Fitting a nanobody to acylphosphatase

The site on acylphosphatase considered here asks for several kinds of chemistry at once. A greasy patch, where a helix lies against beta strands, sits beside charged and hydroxyl-bearing side chains and a stretch of exposed backbone. A binder has to cover the greasy part without leaving the polar groups stranded. All structures and binding effects below are computed estimates, and none has been tested by experiment.

The target sequence: MFDFLSKKDRTPPALPQGTERRRYIITGQVQGVGFRYRARYAAQTLDLTGWVQNEDDGSVTLEVQGDPDKFISLFAMIQKSDYIQITGIRSKNIPPDPWERGFSVKGY

The starting nanobody (VHH): QVQLQESGGGLVQAGGSLRLSCAASGRISSDFTMGWFRQAPGKEREFVAAISLLLGSTYDADSVKGRFAISRDNAKNTVYLQMNSLKPEDTAVYYCAAREDFSPDFRPEDFDYWGQGTQVTVSS

Predicted starting complex, target first:
């Protein structure tokens, strides 16, 4: 019996058509206010993958992948907190990661 | 690569209302901030209102606060400027503008895409 691992084929799983990936750099009152946990909950609810991380300068980096029509809903869910105040966003389209499976909170 | 088309301008009596529309096409996404600027004869282009398409938050210049409201159509890349209680000093060419990010600082030089403008004239 061969014990081959198919990952050596370098053939990633197919992503749904129209899948996009964005990196957001988010500024404001966004650290220490539950942002990362709300982002994970929202992404899981919306079937989005990616990760979120606090940065040393007080900003949050959020990468999210999935149906771009859901990105507005993601931010709507995050903004339901009275303690989160977003005052700036920079964004960049980046290549999707077909191997990514969930949404993680980085920096623990 | 983004095209903006204004509509809804015209002549209106003081105290009246108008609704401006701006349709965006091309490589626009929810990451954009869209807004309205205006330019009266002999004056510099000034900020009127903006909306982050991603966040849904709105921003108004002090001179129009309480009278004008910016909004968006969630199903389309279209923003509106509802203008109420119009005054003769609101007479200007109104421009739709867009930028690919969000900052609470709404200077004309930070917006990369502009419509051709629509005239609003308020008579006494």
């Amino acid at each position: 019996m061969f014990d081959f691992l198919s990952k050596k084929d370098r053939t990633p799983p197919a992503l749904p058509q129209g899948t996009e990936r964005r990196r957001y750099i988010i500024t404001g009152q966004v650290q220490g206010v539950g942002f990362r946990y709300r982002a994970r909950y929202a992404a899981q609810t919306l079937d989005l993958t990616g990760w979120v991380q606090n940065e040393d300068d007080g900003s949050v980096t959020l990468e999210v992948q999935g149906d771009p029509d859901k990105f507005i809903s993601l931010f709507a869910m995050i903004q339901k907190s009275d303690y989160i105040q977003i005052t700036g966003i920079r964004s960049k389209n980046i290549p999707p990661d077909p191997w990514e499976r969930g949404f993680s909170v980085k920096g623990y | 690569q983004v095209q903006l088309q204004e509509s809804g301008g015209g002549l209106v009596q003081a105290g009246g209302s108008l609704r401006l529309s701006c349709a965006a096409s091309g490589r626009i996404s929810s990451d954009f901030t869209m807004g309205w600027f205006r330019q009266a004869p002999g004056k510099e282009r000034e900020f009127v209102a903006a909306i982050s398409l991603l966040l849904g938050s709105t921003y108004d210049a002090d001179s129009v606060k309480g009278r004008f409201a910016i909004s968006r159509d969630n199903a389309k890349n279209t923003v509106y400027l509802q203008m109420n209680s119009l005054k003769p000093e609101d007479t200007a060419v109104y421009y739709c503008a867009a930028r690919e990010d969000f900052s609470p600082d709404f200077r004309p030089e930070d917006f990369d895409y502009w419509g051709q403008g629509t005239q609003v004239t308020v008579s006494s």

Numbering runs sequentially along each chain, not by an antibody scheme. The nanobody starts out using all three binding loops. In CDR1, S30 rests on target I72 and D31 pairs with target R22. In CDR2, L54 and L55 cover the greasy patch, and in CDR3, F102 lies along the target strand around I89. Each variant makes substitutions in the current lead, initially this starting design, and is compared with it.

Variant 1. F102R + P104A changes CDR3, where F102 lies against target T87 and G88 and shares a backbone hydrogen bond with I89, while P104 grazes T87. The variant underperforms in silico. R102 only brushes target I89, the backbone bond is gone, and A104 has no steady contact. Losing the ring may loosen the loop from the strand, though the two substitutions are not separated here.

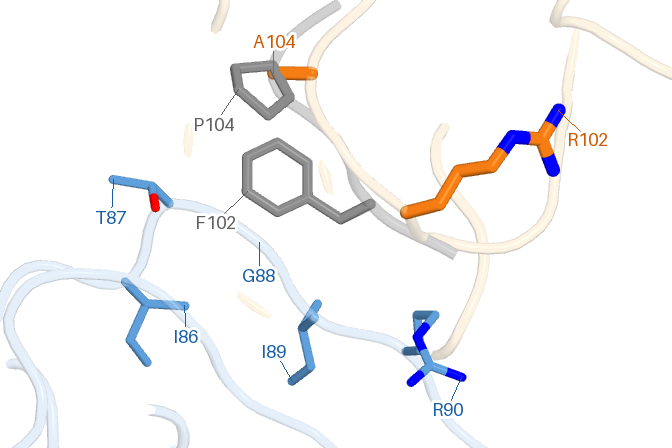
F102R + P104A beside target residues I86 to R90, with old side chains in gray, new ones in orange and the target's residues in blue. The close-ups each come from a single predicted structure, whose polar contacts are dashed; the text follows the consensus of the predictions, so the two can differ.

Variant 2. D31F + D101W replaces two aspartates with aromatics. D31 forms a salt bridge with target R22, hydrogen bonds to Y24 and S91, and sits snugly against these residues; D101 only skims target I89 and R90. Predicted binding is far worse. No reliable pose emerges, so contacts cannot be read, but phenylalanine has no way to reproduce the polar bonds of D31.

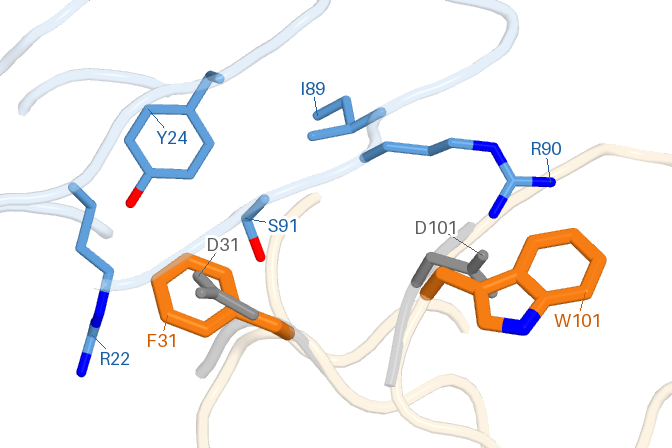
D31F + D101W with target R22, Y24, I89, R90 and S91.

Variant 3. D31W + L54M alters the same CDR1 aspartate along with L54, which nestles among target Y24, F71, I72, F75 and I89. This pair is predicted to bind much more weakly, and the model cannot place it with confidence. Tryptophan removes a charge and adds bulk, while methionine stays greasy but changes shape. Either could contribute.

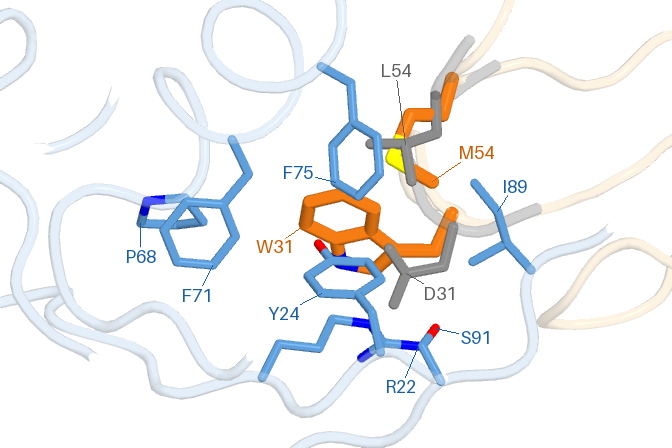
D31W + L54M with target R22, Y24, F71, F75, I89 and S91.

Variant 4. L53F + L54N changes neighbors in CDR2: L53, in glancing contact with target I72, and L54, at the center of the greasy patch. It underperforms badly in silico, with no dependable pose. Burying an amide among nonpolar side chains is a plausible cost, although the larger ring at 53 may also interfere.

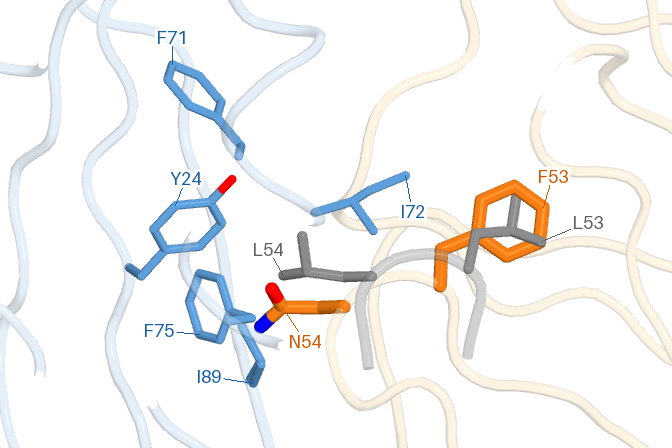
L53F + L54N laid onto the earlier design's pose, near target Y24, F71, I72, F75 and I89.

Variant 5. L55H replaces a leucine that presses against target F75, Q79, I86 and I89 and hydrogen bonds to Q79 through backbone. On its own, this substitution is predicted to bind far worse. The pose becomes uncertain, and the likely explanation is that a flat, polar imidazole is a poor replacement for leucine on this mostly nonpolar surface.

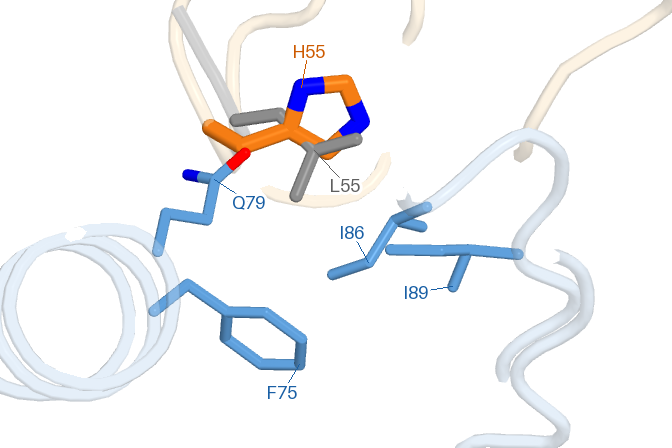
L55H laid onto the earlier design's pose, near target F75, Q79, I86 and I89.

Variant 6. D31G removes the side chain that bonds to target R22, Y24 and S91. The model predicts weaker binding. G31 keeps only a faint contact with target S91. Since nothing else is substituted and no bulk is added, this suggests that the aspartate's own interactions are valuable.

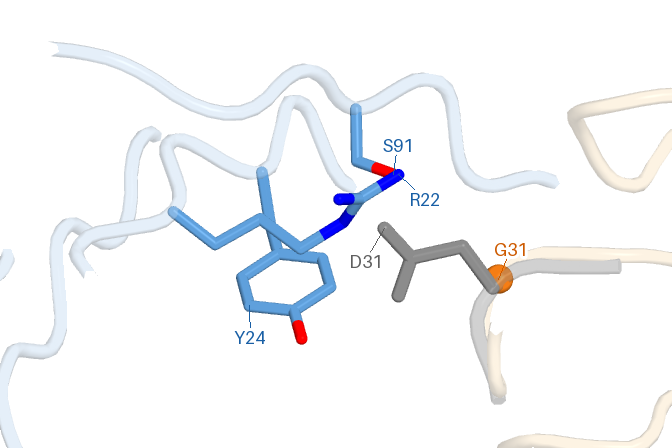
D31G with target R22, Y24 and S91.

Variant 7. D101Y changes the CDR3 aspartate that only skims target I89 and R90. The variant outperforms the starting design in silico and becomes the current lead. Y101 settles against target R90, although D31 loses its close packing on target Y24. An aromatic face can lie along an arginine's chain and guanidinium group, which probably offers more than an aspartate that forms no salt bridge there.

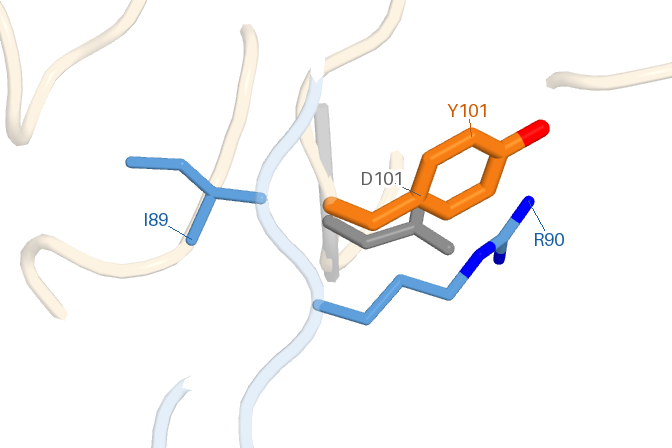
D101Y with target I89 and R90.

Variant 8. S29A + F102Y removes a hydroxyl from S29, which grazes target R22, and adds one to F102, on target T87 and G88. It is predicted to bind worse than the current lead. A29 still grazes R22, and Y102 keeps the backbone bond while adding packing on target I89. However, D31 loses its hydrogen bond to target Y24 and its packing on R22 and S91. That loosening may matter, but it cannot be assigned to either substitution.

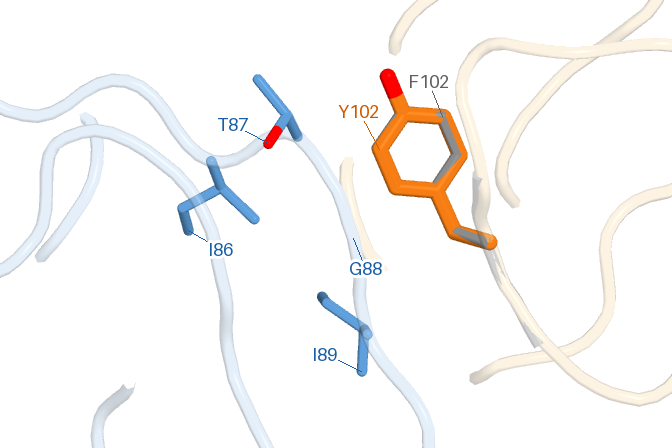
F102Y with target I86, T87, G88 and I89.

Variant 9. L55S + S103L takes a leucine off the patch around target F75 and puts one where S103 brushes target T87. Binding is predicted to be much weaker. S55 retains the backbone hydrogen bond to target Q79 but none of the packing, and L103 only skirts target T87, G88 and R90. As with histidine, the loss of leucine's nonpolar fit at 55 is the likely problem.

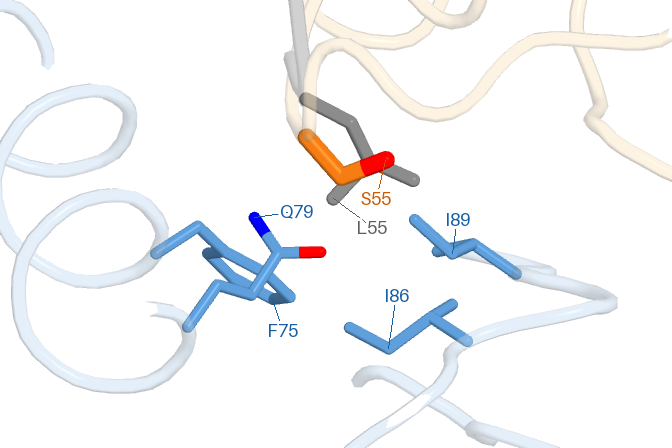
L55S with target F75, Q79, I86 and I89.

Variant 10. P104A, now tested alone, replaces the proline that grazes target T87. It performs about the same in silico, and the current lead stays. Alanine has the backbone NH that proline lacks, and A104 forms a backbone hydrogen bond with target T87 and rests against it. F102 gains packing on target I89, but D31 loses its Y24 hydrogen bond and R22 packing, so the changes may cancel. This points toward F102R as the cost in variant 1, though the background differs.

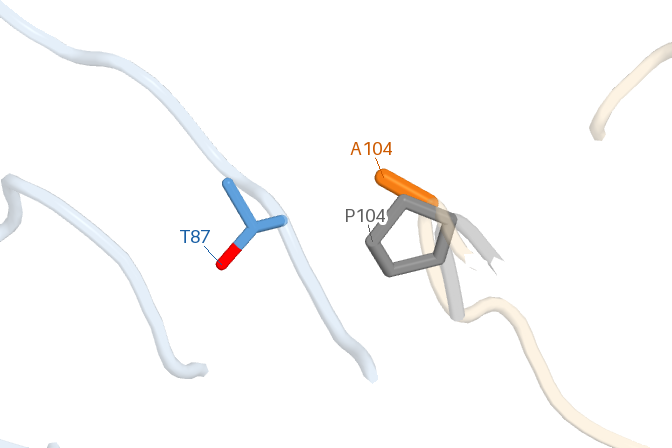
P104A with target T87.

Variant 11. D31Q + Y101Q puts glutamine in place of both the salt-bridge partner of target R22 and the ring on target R90. The result is predicted to bind far more weakly. Q31 hydrogen bonds to target R22, Y24 and S91, and binder E100 picks up a salt bridge to R22. Q101 makes only light contact with target I89 and R90, and L54 slips off I89. The new polar bonds apparently cannot make up for what is lost at these positions.

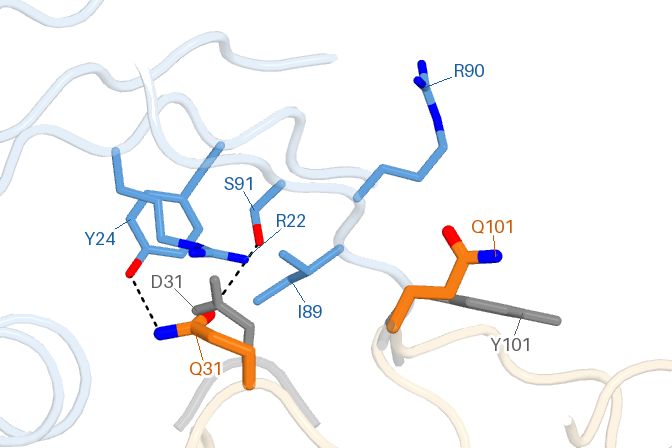
D31Q + Y101Q with target R22, Y24, I89, R90 and S91.

Variant 12. M34F enlarges a CDR1 residue that has no steady contact with the target. It underperforms the current lead in silico. F34 makes no steady contact either, while D31 loses its hydrogen bond to target Y24 and its packing on R22. The ring may shift the loop from beneath, but variant 10 has the same losses without a penalty, so they are an incomplete explanation.

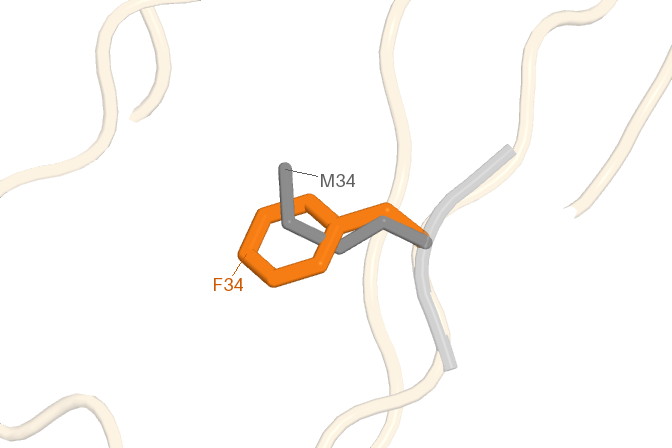
M34F, with no target residue close enough to be drawn.

Variant 13. Y101S swaps the ring lying on target R90 for a small side chain that also carries a hydroxyl. Predicted binding is worse. S101 leaves R90 and just brushes target I89, which suggests that a hydroxyl is of little use here without tyrosine's ring and reach.

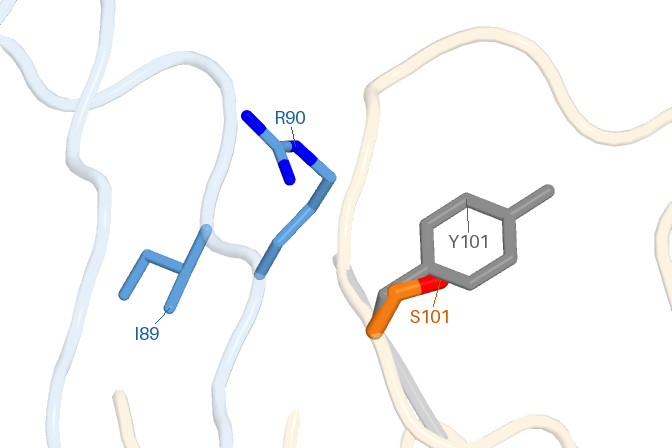
Y101S with target I89 and R90.

Variant 14. Y101V puts a short, branched hydrocarbon in place of the same ring on target R90. This variant is also predicted to bind more weakly. V101 only skims target I89 and R90; D31 regains packing on target Y24, but L54 loses it on I89. Valine is probably too short to cover the arginine.

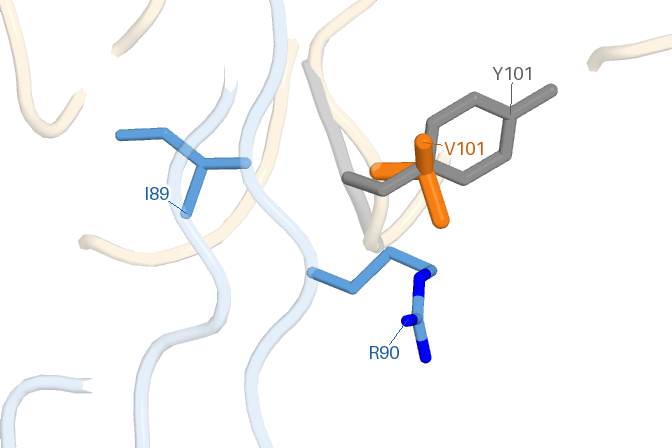
Y101V with target I89 and R90.

Variant 15. S29N + S103T changes two serines at the rim, S29 grazing target R22 and S103 grazing target T87. The pair is predicted to bind more tightly and becomes the current lead, with Y101 carried along. N29 lightly touches target N93 as well as R22, T103 still only brushes T87, and D31 packs on target Y24 again. These modest changes do not clearly explain the gain, and neither substitution can be credited alone.

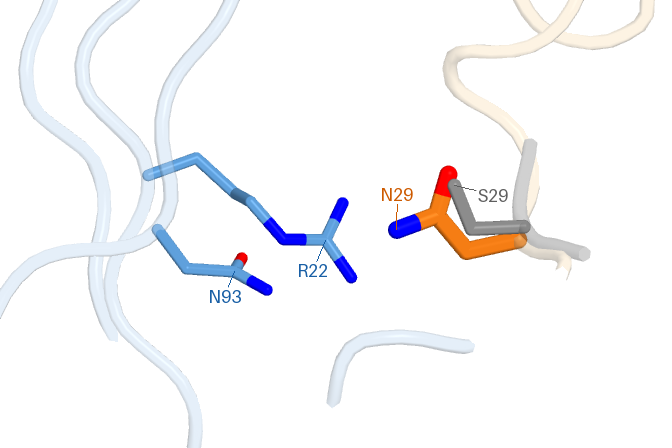
S29N with target R22 and N93.

Variant 16. D31V replaces the aspartate bonded to target R22, Y24 and S91 with a nonpolar residue of similar size. It underperforms by a wide margin in silico. V31 lies against target I89, R90 and S91 instead, with no salt bridge or hydrogen bonds, and L54 loses its packing on target F71. Nonpolar contact seems a poor trade for the carboxylate's network.

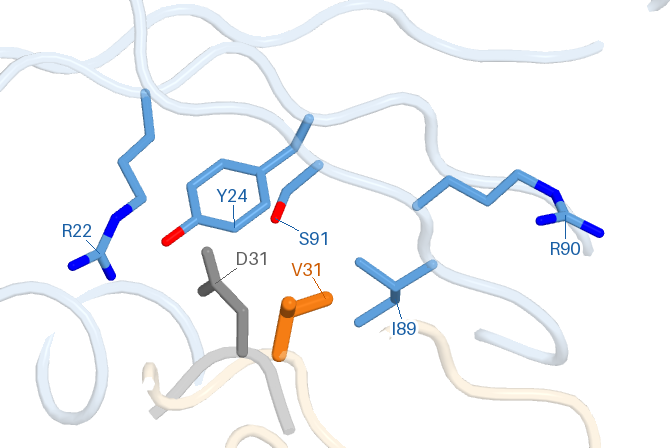
D31V with target R22, Y24, I89, R90 and S91.

Variant 17. R99M + T103S changes R99, which has no steady target contact, and reverts T103, which brushes target T87. The model predicts far worse binding. Neither new residue touches the target consistently, so the contacts do not account for the drop. Earlier leads tolerated serine at 103, which hints that R99 supports the shape of CDR3, but its substitution is never tested alone.

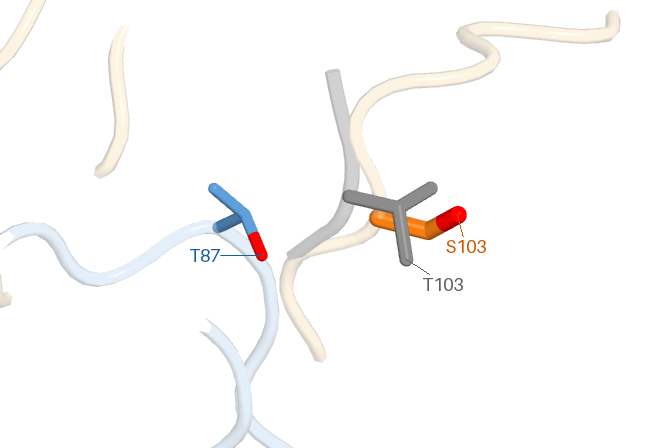
T103S with target T87.

Variant 18. D31L + L54N makes the polar partner of target R22 greasy, and the leucine beside target F71 and F75 polar. It is predicted to bind much worse, and no trustworthy pose is found. Each new side chain appears mismatched to its surroundings, though their shares of the loss are unknown.

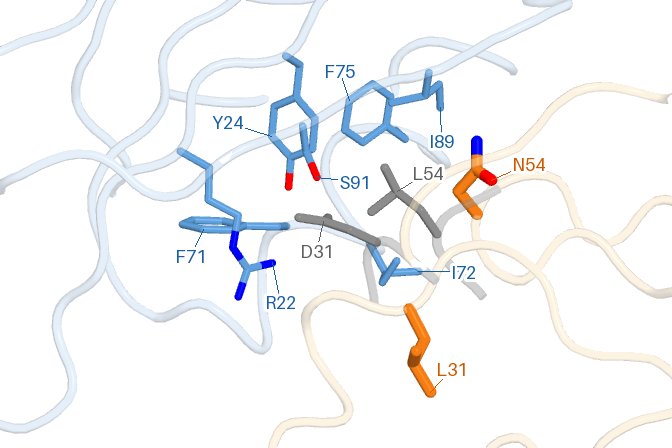
D31L + L54N with target R22, Y24, F71, I72, F75, I89 and S91.

Variant 19. Y101L exchanges the ring on target R90 for a large aliphatic side chain. Binding is predicted to be far weaker. L101 still packs on R90 and F102 gains packing on target I89, but L54 loses its hold on I89. Simply covering the arginine is apparently not enough: the flat ring may suit it better, or help keep the other loops seated. The contacts do not explain why leucine costs more than serine or valine.

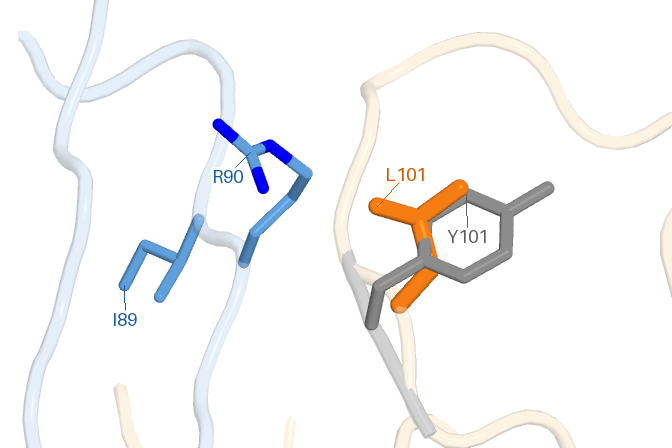
Y101L with target I89 and R90.

The best design overall is variant 15, which carries S29N + D101Y + S103T. It is predicted to bind far better than the starting nanobody, and its interface is modeled with confidence.

Its sequence: QVQLQESGGGLVQAGGSLRLSCAASGRINSDFTMGWFRQAPGKEREFVAAISLLLGSTYDADSVKGRFAISRDNAKNTVYLQMNSLKPEDTAVYYCAAREYFTPDFRPEDFDYWGQGTQVTVSS

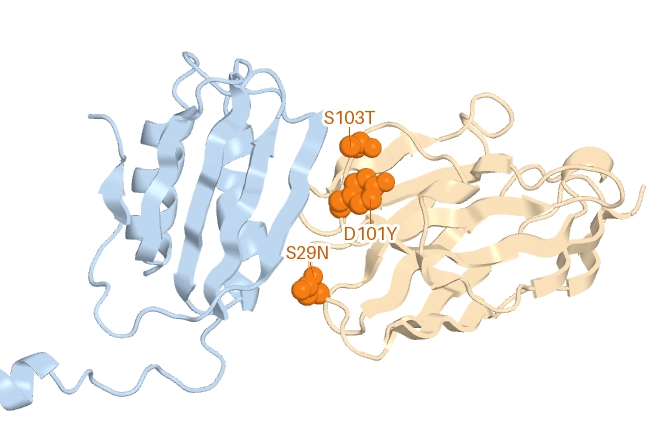
The whole final complex, with the target in pale blue, the binder in pale orange and side chains that differ from the start as orange spheres.

The predictions favor a binder that matches each part of this site with its own chemistry. Target R22, Y24 and S91 call for aspartate at binder position 31, offering both charge and hydrogen bonds. The greasy patch around target F71, I72, F75, I86 and I89 favors leucines at 54 and 55, with more direct evidence for 55, since 54 is only changed in pairs. Target R90 prefers tyrosine at 101 over the polar and aliphatic alternatives tried. Phenylalanine at 102, with its backbone bond to target I89, is worth keeping, though it too is never changed alone.

At the rim, the models favor N29 and T103 together and accept either proline or alanine at 104. They argue against removing the charge at 31, putting polar side chains on the greasy patch, or treating M34 and R99 as free to change just because they make no steady contact with the target.